The target was an ASH domain-containing protein (abnormal spindle-like microcephaly-associated protein), with this sequence: MKIFKDPDLKEEIKAINFGKVKVGQSKEVTVWLLNDSKGILTNLAFEFSSPLPPSEKIEVVKAPVTIQPGKAEPLTLRWRPSAKFEQALEIGIRVTGEIVYVAKRKIEVEEEVKK

The starting binder was an antibody Fv: VH: QVQLVQSGAEVKKPGSSVKVSCKASGYTFTDYHFHWVRQAPGQGLEWIGYIFPKLGLAEYNQKFKDKATITADESTNTAYMELSSLRSEDTAVYYCARGYNALDYWGQGTLVTVSS VL: DIQMTQSPSTLSASVGDRVTITCSASSSRGFLHWYQQKPGKAPKLLIYTTSKLASGVPARFSGSGSGTEFTLTISSLQPDDFATYYCHQFNANLQTFGQGTKVEVK

Folding the sequences together gives this model.
Amino acid sequence: MKIFKDPDLKEEIKAINFGKVKVGQSKEVTVWLLNDSKGILTNLAFEFSSPLPPSEKIEVVKAPVTIQPGKAEPLTLRWRPSAKFEQALEIGIRVTGEIVYVAKRKIEVEEEVKK
Amino acid sequence: QVQLVQSGAEVKKPGSSVKVSCKASGYTFTDYHFHWVRQAPGQGLEWIGYIFPKLGLAEYNQKFKDKATITADESTNTAYMELSSLRSEDTAVYYCARGYNALDYWGQGTLVTVSS
Amino acid sequence: DIQMTQSPSTLSASVGDRVTITCSASSSRGFLHWYQQKPGKAPKLLIYTTSKLASGVPARFSGSGSGTEFTLTISSLQPDDFATYYCHQFNANLQTFGQGTKVEVK
Repeated sequence: MKIFKDPDLKEEIKAINFGKVKVGQSKEVTVWLLNDSKGILTNLAFEFSSPLPPSEKIEVVKAPVTIQPGKAEPLTLRWRPSAKFEQALEIGIRVTGEIVYVAKRKIEVEEEVKK
Repeated sequence: QVQLVQSGAEVKKPGSSVKVSCKASGYTFTDYHFHWVRQAPGQGLEWIGYIFPKLGLAEYNQKFKDKATITADESTNTAYMELSSLRSEDTAVYYCARGYNALDYWGQGTLVTVSS
Repeated sequence: DIQMTQSPSTLSASVGDRVTITCSASSSRGFLHWYQQKPGKAPKLLIYTTSKLASGVPARFSGSGSGTEFTLTISSLQPDDFATYYCHQFNANLQTFGQGTKVEVK
């Protein structure tokens, strides 16, 4: 799997950048997930590596249910800080799921985007 | 620099077939979708289909599903489009182009003329 | 069925004019791209994702829009800008081009 900043798949990313967000505000970021495997990608799960404390979570606003082979689908994330954070936020992401091909087979699909 | 270089012009009779090639250089061929677009004389642009060379996966505009066959050869960084059962209305310039949604680089075009 | 309509079909203009071309999409989903094509040449990407300039495109070109209505603007037309312009959208797994707008010498 590859992760892109844009819907035209021109800029592959290493981190998801939220910038600076004030308490009481929110920021949404959309990235595009390319299924570069031959099977249908399903049962997606998302893990984030971030500097935020465990009580501060990155919200998944919209996620694809499946991604067809050779296609990209948007993933929309939201950060709504409940405590002051002085720095621009960048996070890593790990995507896991199941690839369905000719016969059902579980394959861990990983894409780690971090700093 | 990204370059897409197409095969030369073709003159064909109705009912025959033609295979147009497009050789890519200056980028990782398997990382990008690869499209074919046609333009009949004096007309606009019409999308035919694409291939994702990494997967050998092709998808077509329904209008061209029975007309065009798109393939790729990773070993030569070359995409192909074969047109079958040619008719006079298939006379056009055929372009290859790179991109997922936006087509950022284009070949020079291949004129296919179908006449008796 | 996805349809894209450009307006006008032909536009006569002089060097230095501000030129605006519109594209109406039948769907508010997806992103819109603009291409320039000169006679005997392949199309060239100008604007992608509604408003982003492609590499090497002069700043006098700009794109805007949302929903189903989009515009390409040339702030001060130059001699090199006499060409045909196409809008393009990927929508519902179909790539669709507008019919084109020819910008010609007044």

The site combined the target's loops at Asp6–Lys10, Asp36–Lys38 and Pro69 with strand residues including Lys2, Trp32, Leu34 and Gly70–Ala72, offering mixed charges, small nonpolar patches and accessible backbone. Binder residues are marked HC (heavy chain) or LC (light chain), unmarked residues are the target's, and numbering is sequential along each chain. Everything said here about binding, structures and outcomes alike, came from computational prediction and not from measurement.

Round 1 paired HC D104N with LC Y48R, and the variant was level with the starting design by the score. HC Asp104 had formed a salt bridge with Lys10, which the neutral asparagine only grazed. LC Tyr48, in the framework, had rested against the same lysine; arginine put a positive charge beside it but also gained a salt bridge to Asp8. Gains and losses may have cancelled, and the starting design remained the running best.

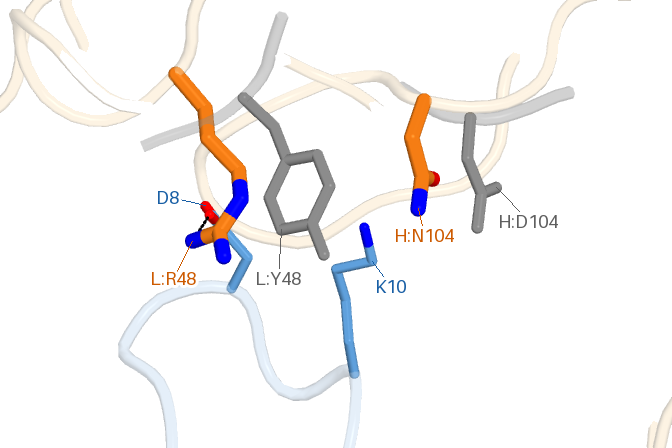
LC Y48R and HC D104N near Asp8 and Lys10, with old side chains in gray, new ones in orange and target residues in blue. Dashes in these pictures mark polar contacts in a single prediction; the text goes by what most predictions agree on, which may be fewer bonds.

Round 2 tried HC Y100S, which underperformed badly in silico. In CDR-H3, HC Tyr100 had lain against Leu9 and Ala72 and hydrogen-bonded to the Ala72 backbone. With serine, the complex could not be modelled reliably. Serine kept a hydroxyl but probably had neither the reach for that bond nor the surface to cover the nonpolar patch.

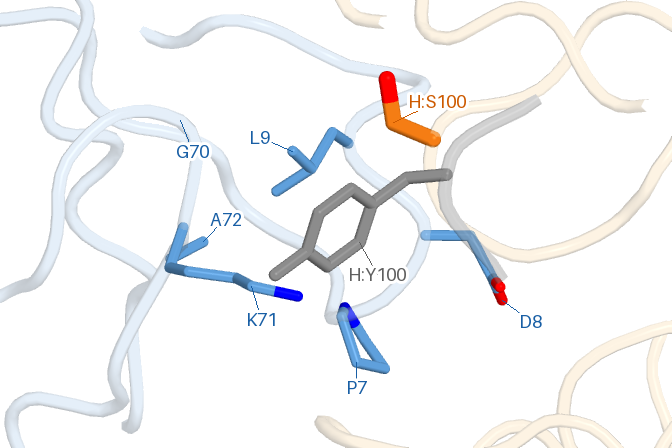
HC Y100S overlaid on the earlier pose, near Pro7–Leu9 and Gly70–Ala72.

Round 3 combined HC Y50V, HC Y100N and LC F31L, and was predicted to bind far worse. Three aromatic residues went at once: HC Tyr50, hydrogen-bonded to Lys71; HC Tyr100, against Leu9 and Ala72; and LC Phe31, against Pro7 and Trp32. The smaller replacements may have left gaps, but no dependable binding mode emerged, and their effects could not be separated.

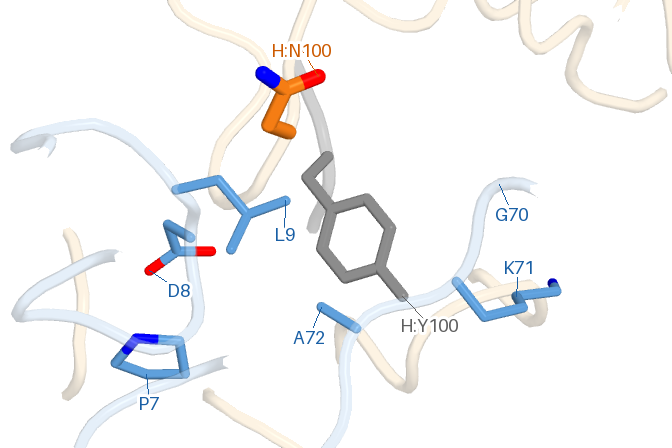
HC Y100N overlaid on the earlier pose, beside Leu9, Lys71 and Ala72.

In round 4, HC Y100I with HC N101F proved far inferior by the score. The original pair had hydrogen-bonded to the target backbone at Ala72 and Pro7, respectively. Neither new side chain could make such a bond, a plausible reason why the binder's placement became uncertain.

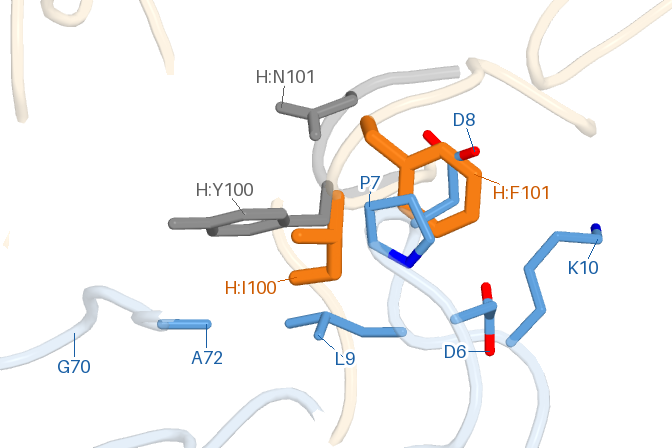
HC Y100I and HC N101F overlaid on the earlier pose, with Asp6–Lys10, Gly70 and Ala72.

HC K54R and HC Y100L, in round 5, underperformed by a wide margin in silico. HC Lys54 in CDR-H2 had formed a salt bridge with Asp36. Arginine preserved its charge, whereas leucine removed both the ring and the hydroxyl of HC Tyr100. The latter seemed the likelier cause, although the mutations came together and the new contacts were too uncertain to read.

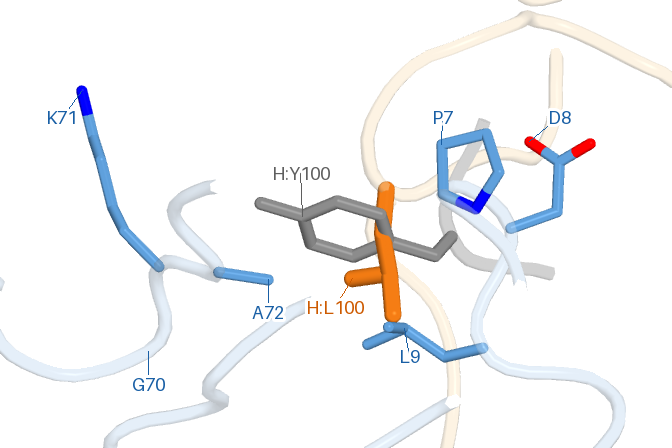
HC Y100L with Pro7–Leu9 and Gly70–Ala72.

Round 6 introduced HC E59R, HC Y100R and LC Y48R, and predicted binding was much worse. The prediction gave no trustworthy arrangement. HC Glu59 had been paired with Lys71, so reversing its charge probably turned attraction into repulsion, while the tyrosines covering Leu9 and Lys10 were also lost. The starting design was still the running best.

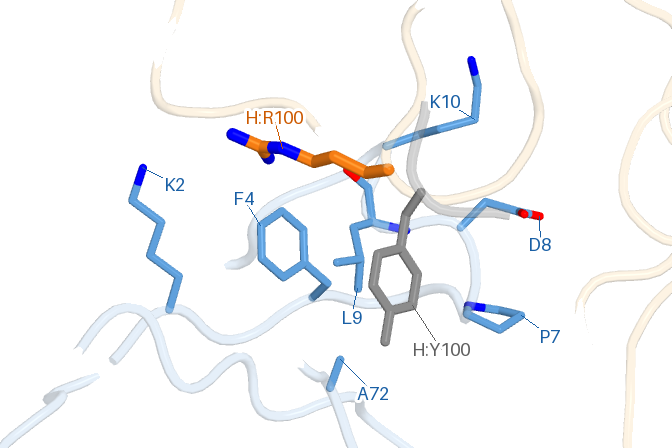
HC Y100R overlaid on the earlier pose, among Lys2, Phe4, Pro7–Lys10 and Ala72.

Round 7 tested LC F31Y, which outperformed the starting design in silico and became the running best. In CDR-L1, phenylalanine had packed against both Pro7 and Trp32; tyrosine kept only the Pro7 contact. An aromatic face suits a proline ring, but both residues offered one, so the contacts did not explain the gain.

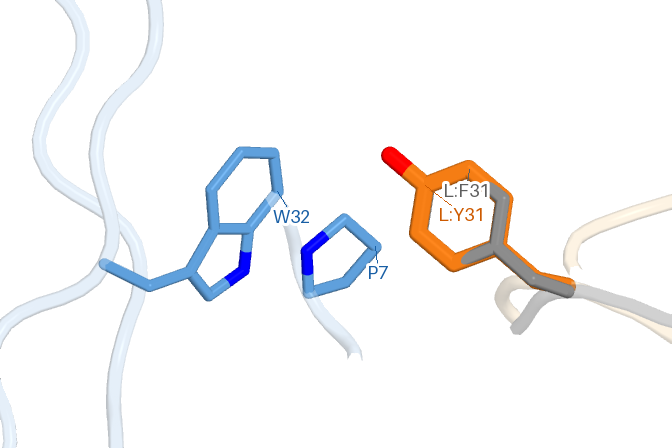
LC F31Y beside Pro7 and Trp32.

With HC H33F in round 8, the design was predicted to bind far worse than the running best. HC His33 in CDR-H1 had hydrogen-bonded to the backbone of Gly70, and without it the binder could not be placed with confidence. Phenylalanine supplied a larger ring with no polar atoms, suggesting that this position needed histidine's hydrogen bond, its smaller size, or both.

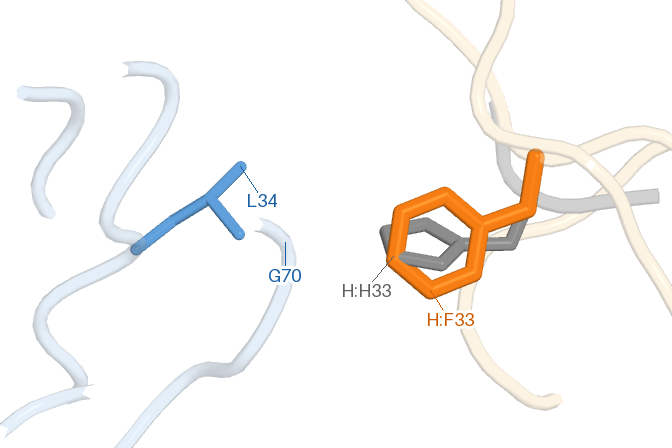
HC H33F beside Leu34 and Gly70.

Round 9 changed CDR-H2 through HC Y50W and HC F52I, giving a design greatly inferior by the score. HC Tyr50 had both packed against and hydrogen-bonded to Lys71, while HC Phe52 had covered Asp36 and Gly70. No reliable complex resulted. Tryptophan may have been too bulky, or branched isoleucine a poor substitute for a flat ring over glycine.

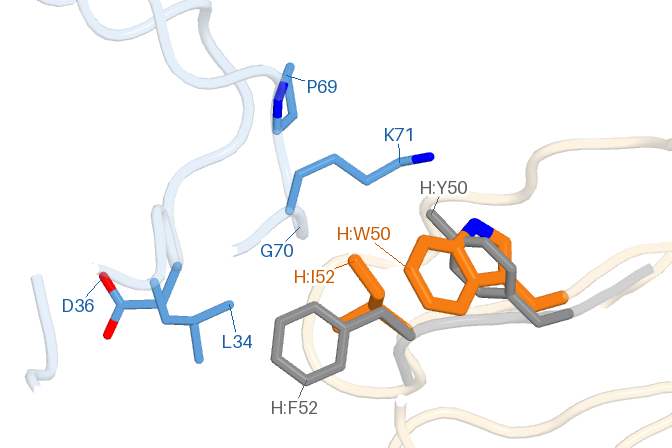
HC Y50W and HC F52I near Leu34, Asp36 and Pro69–Lys71.

HC N101H, the mutation of round 10, was predicted to bind about as well as the running best and was not kept. Histidine gave up the hydrogen bond to the Pro7 backbone and only brushed Pro7 and Asp8, while LC Thr49 gained packing against Pro7. The bond therefore appeared dispensable, or at least replaceable.

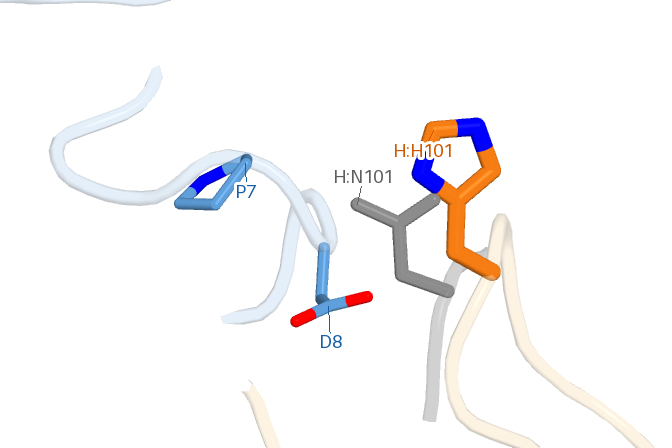
HC N101H next to Pro7 and Asp8.

Round 11 brought HC Y32Q and HC L55I, and the result was superior by the score, becoming the running best. HC Leu55 had been touching Asp36 and Ser37; isoleucine instead lay along Ser37, Lys38 and Pro69, where its branched shape may have fitted better. In CDR-H1, HC Tyr32 had lacked a consistent target contact, and glutamine just reached Leu9. Both mutations were carried forward, though neither could be credited alone.

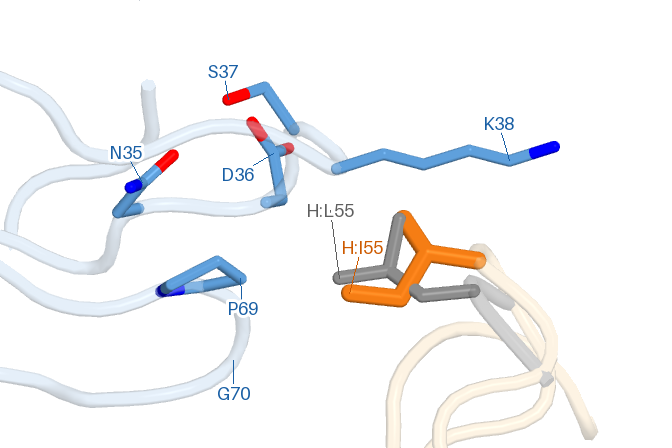
HC L55I with Asn35–Lys38, Pro69 and Gly70.

Round 12 combined HC Y100L, HC N101L and LC Y31M, which underperformed severely in silico. HC Tyr100 had been packed against Leu9, Lys71 and Ala72, and LC Tyr31 against Pro7. The aliphatic replacements removed both rings and the side chains that bonded to the Ala72 and Pro7 backbone, leaving the binding mode unresolved. Hydrophobicity alone was apparently insufficient.

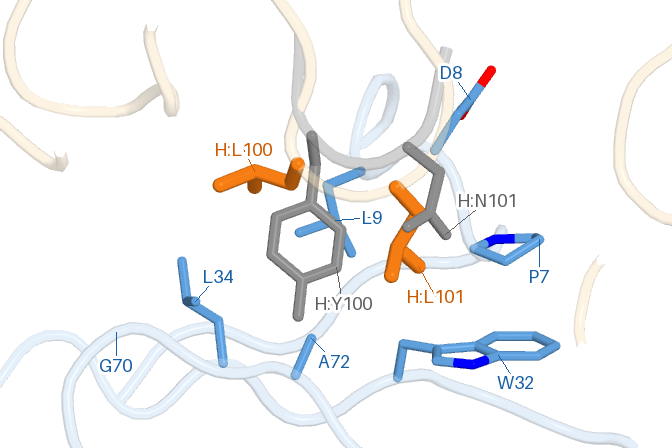
HC Y100L and HC N101L among Pro7–Leu9, Trp32, Leu34, Gly70 and Ala72.

In round 13, HC F52Y and LC L32V roughly tied with the running best in silico, and neither was retained. Tyrosine covered Asp36 and Gly70 as phenylalanine had, consistent with the ring doing the work. LC position 32 made no lasting target contact with either side chain.

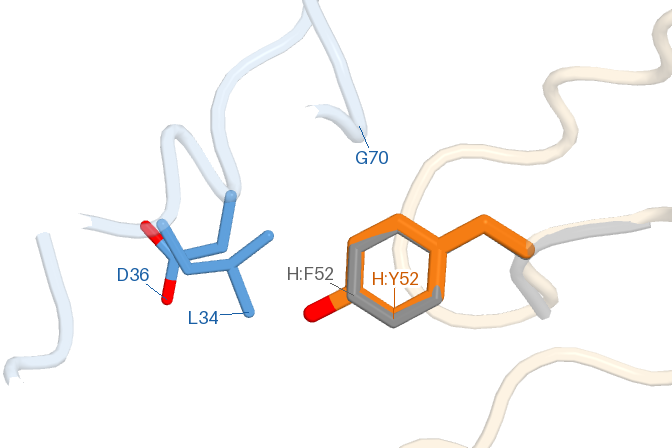
HC F52Y near Leu34, Asp36 and Gly70.

Round 14 made HC A102S, LC G30D and LC A92N; this design was predicted to bind better and became the running best. HC Ala102 had bonded to Asp8 through its own backbone. Serine kept that bond and added side-chain hydrogen bonds to Asp8 and Lys10, as a hydroxyl can both donate and accept. The HC Asn101 backbone also gained a bond to Asp8, while LC Thr49 lost one. Neither mutated LC position contacted the target consistently, making serine the most visible explanation, although it was not tested alone.

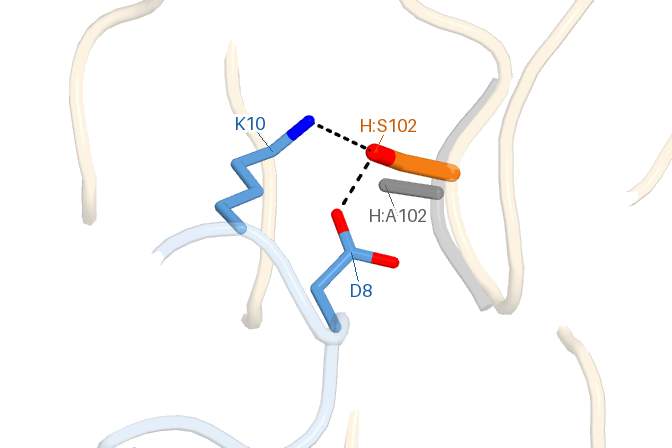
HC A102S with Asp8 and Lys10.

HC S102N and LC F90Y followed in round 15 and were inferior by the score, so both were dropped. Asparagine still bonded to Asp8 and Lys10, but the backbone bonds from HC positions 101 and 102 to Asp8 disappeared. In CDR-L3, LC Tyr90 turned a faint contact with Lys71 into a hydrogen bond, and LC Thr49 regained its bond to Asp8. The larger asparagine may have displaced CDR-H3 at a cost those gains could not repay.

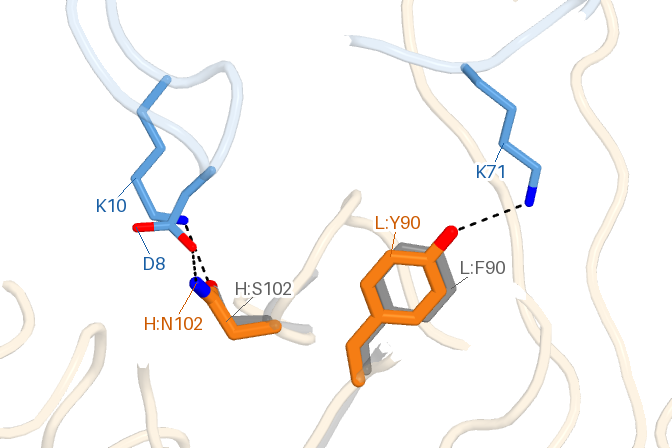
HC S102N and LC F90Y with Asp8, Lys10 and Lys71.

Round 16 tested LC L32V alone, and predicted binding was essentially unchanged. Neither leucine nor valine engaged the target steadily from this CDR-L1 position, in agreement with round 13. The running best stood.

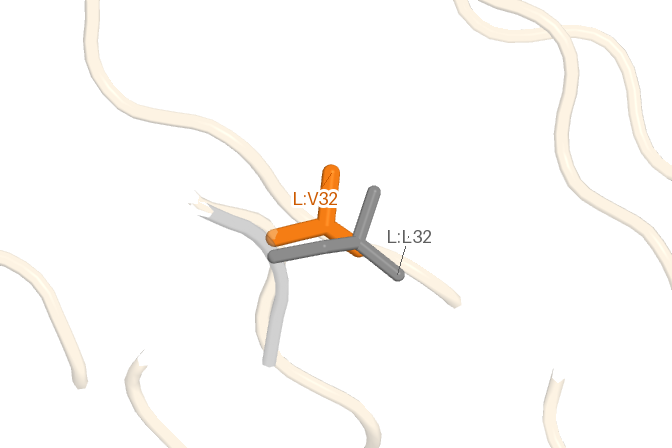
LC L32V, with no target residue close enough to be drawn.

The overall best was the design from round 14: VH: QVQLVQSGAEVKKPGSSVKVSCKASGYTFTDQHFHWVRQAPGQGLEWIGYIFPKIGLAEYNQKFKDKATITADESTNTAYMELSSLRSEDTAVYYCARGYNSLDYWGQGTLVTVSS VL: DIQMTQSPSTLSASVGDRVTITCSASSSRDYLHWYQQKPGKAPKLLIYTTSKLASGVPARFSGSGSGTEFTLTISSLQPDDFATYYCHQFNNNLQTFGQGTKVEVK

It carried HC Y32Q, HC L55I and HC A102S together with LC G30D, LC F31Y and LC A92N. It was predicted to bind far better than the start, with a confidently modelled interface.

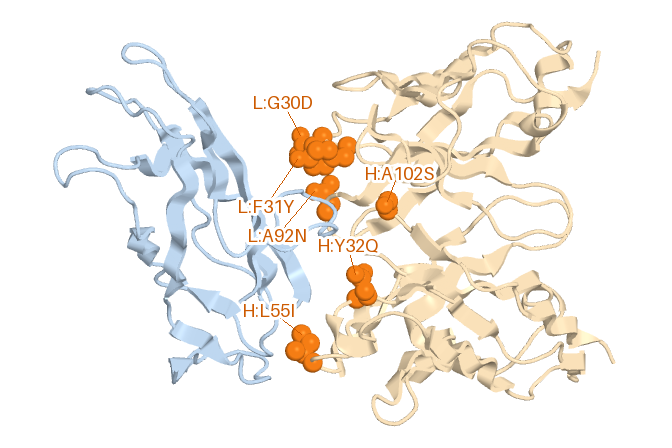
The whole final complex, with the target in pale blue, the binder in pale orange and side chains that differ from the start as orange spheres.

For this target, the predictions favored a CDR-H3 with HC Tyr100 spread over Leu9, Lys71 and Ala72 and bonded to the Ala72 backbone, plus a small polar HC Ser102 at Asp8 and Lys10. Around these, they favored a hydrogen-bonding HC His33 at Gly70, either phenylalanine or tyrosine at HC 52, and LC Tyr31 against Pro7. The best design also placed aliphatic HC Ile55 and HC Leu57 by Pro69 and answered the target's charges: HC Asp31 met Lys2, HC Lys54 met Asp36, HC Asp104 met Lys10, and HC Glu59 met Lys71, aided by hydrogen bonds from HC Tyr50 and LC Asn93.

The clearest changes to avoid were phenylalanine at HC 33 and replacement of HC Tyr100, since every variant lacking that tyrosine was predicted to bind far worse. Less certainly, because they appeared only in combinations, the predictions disfavored replacing HC Tyr50, removing the ring at HC 52 or LC 31, reversing the charge at HC 59, and enlarging HC Ser102.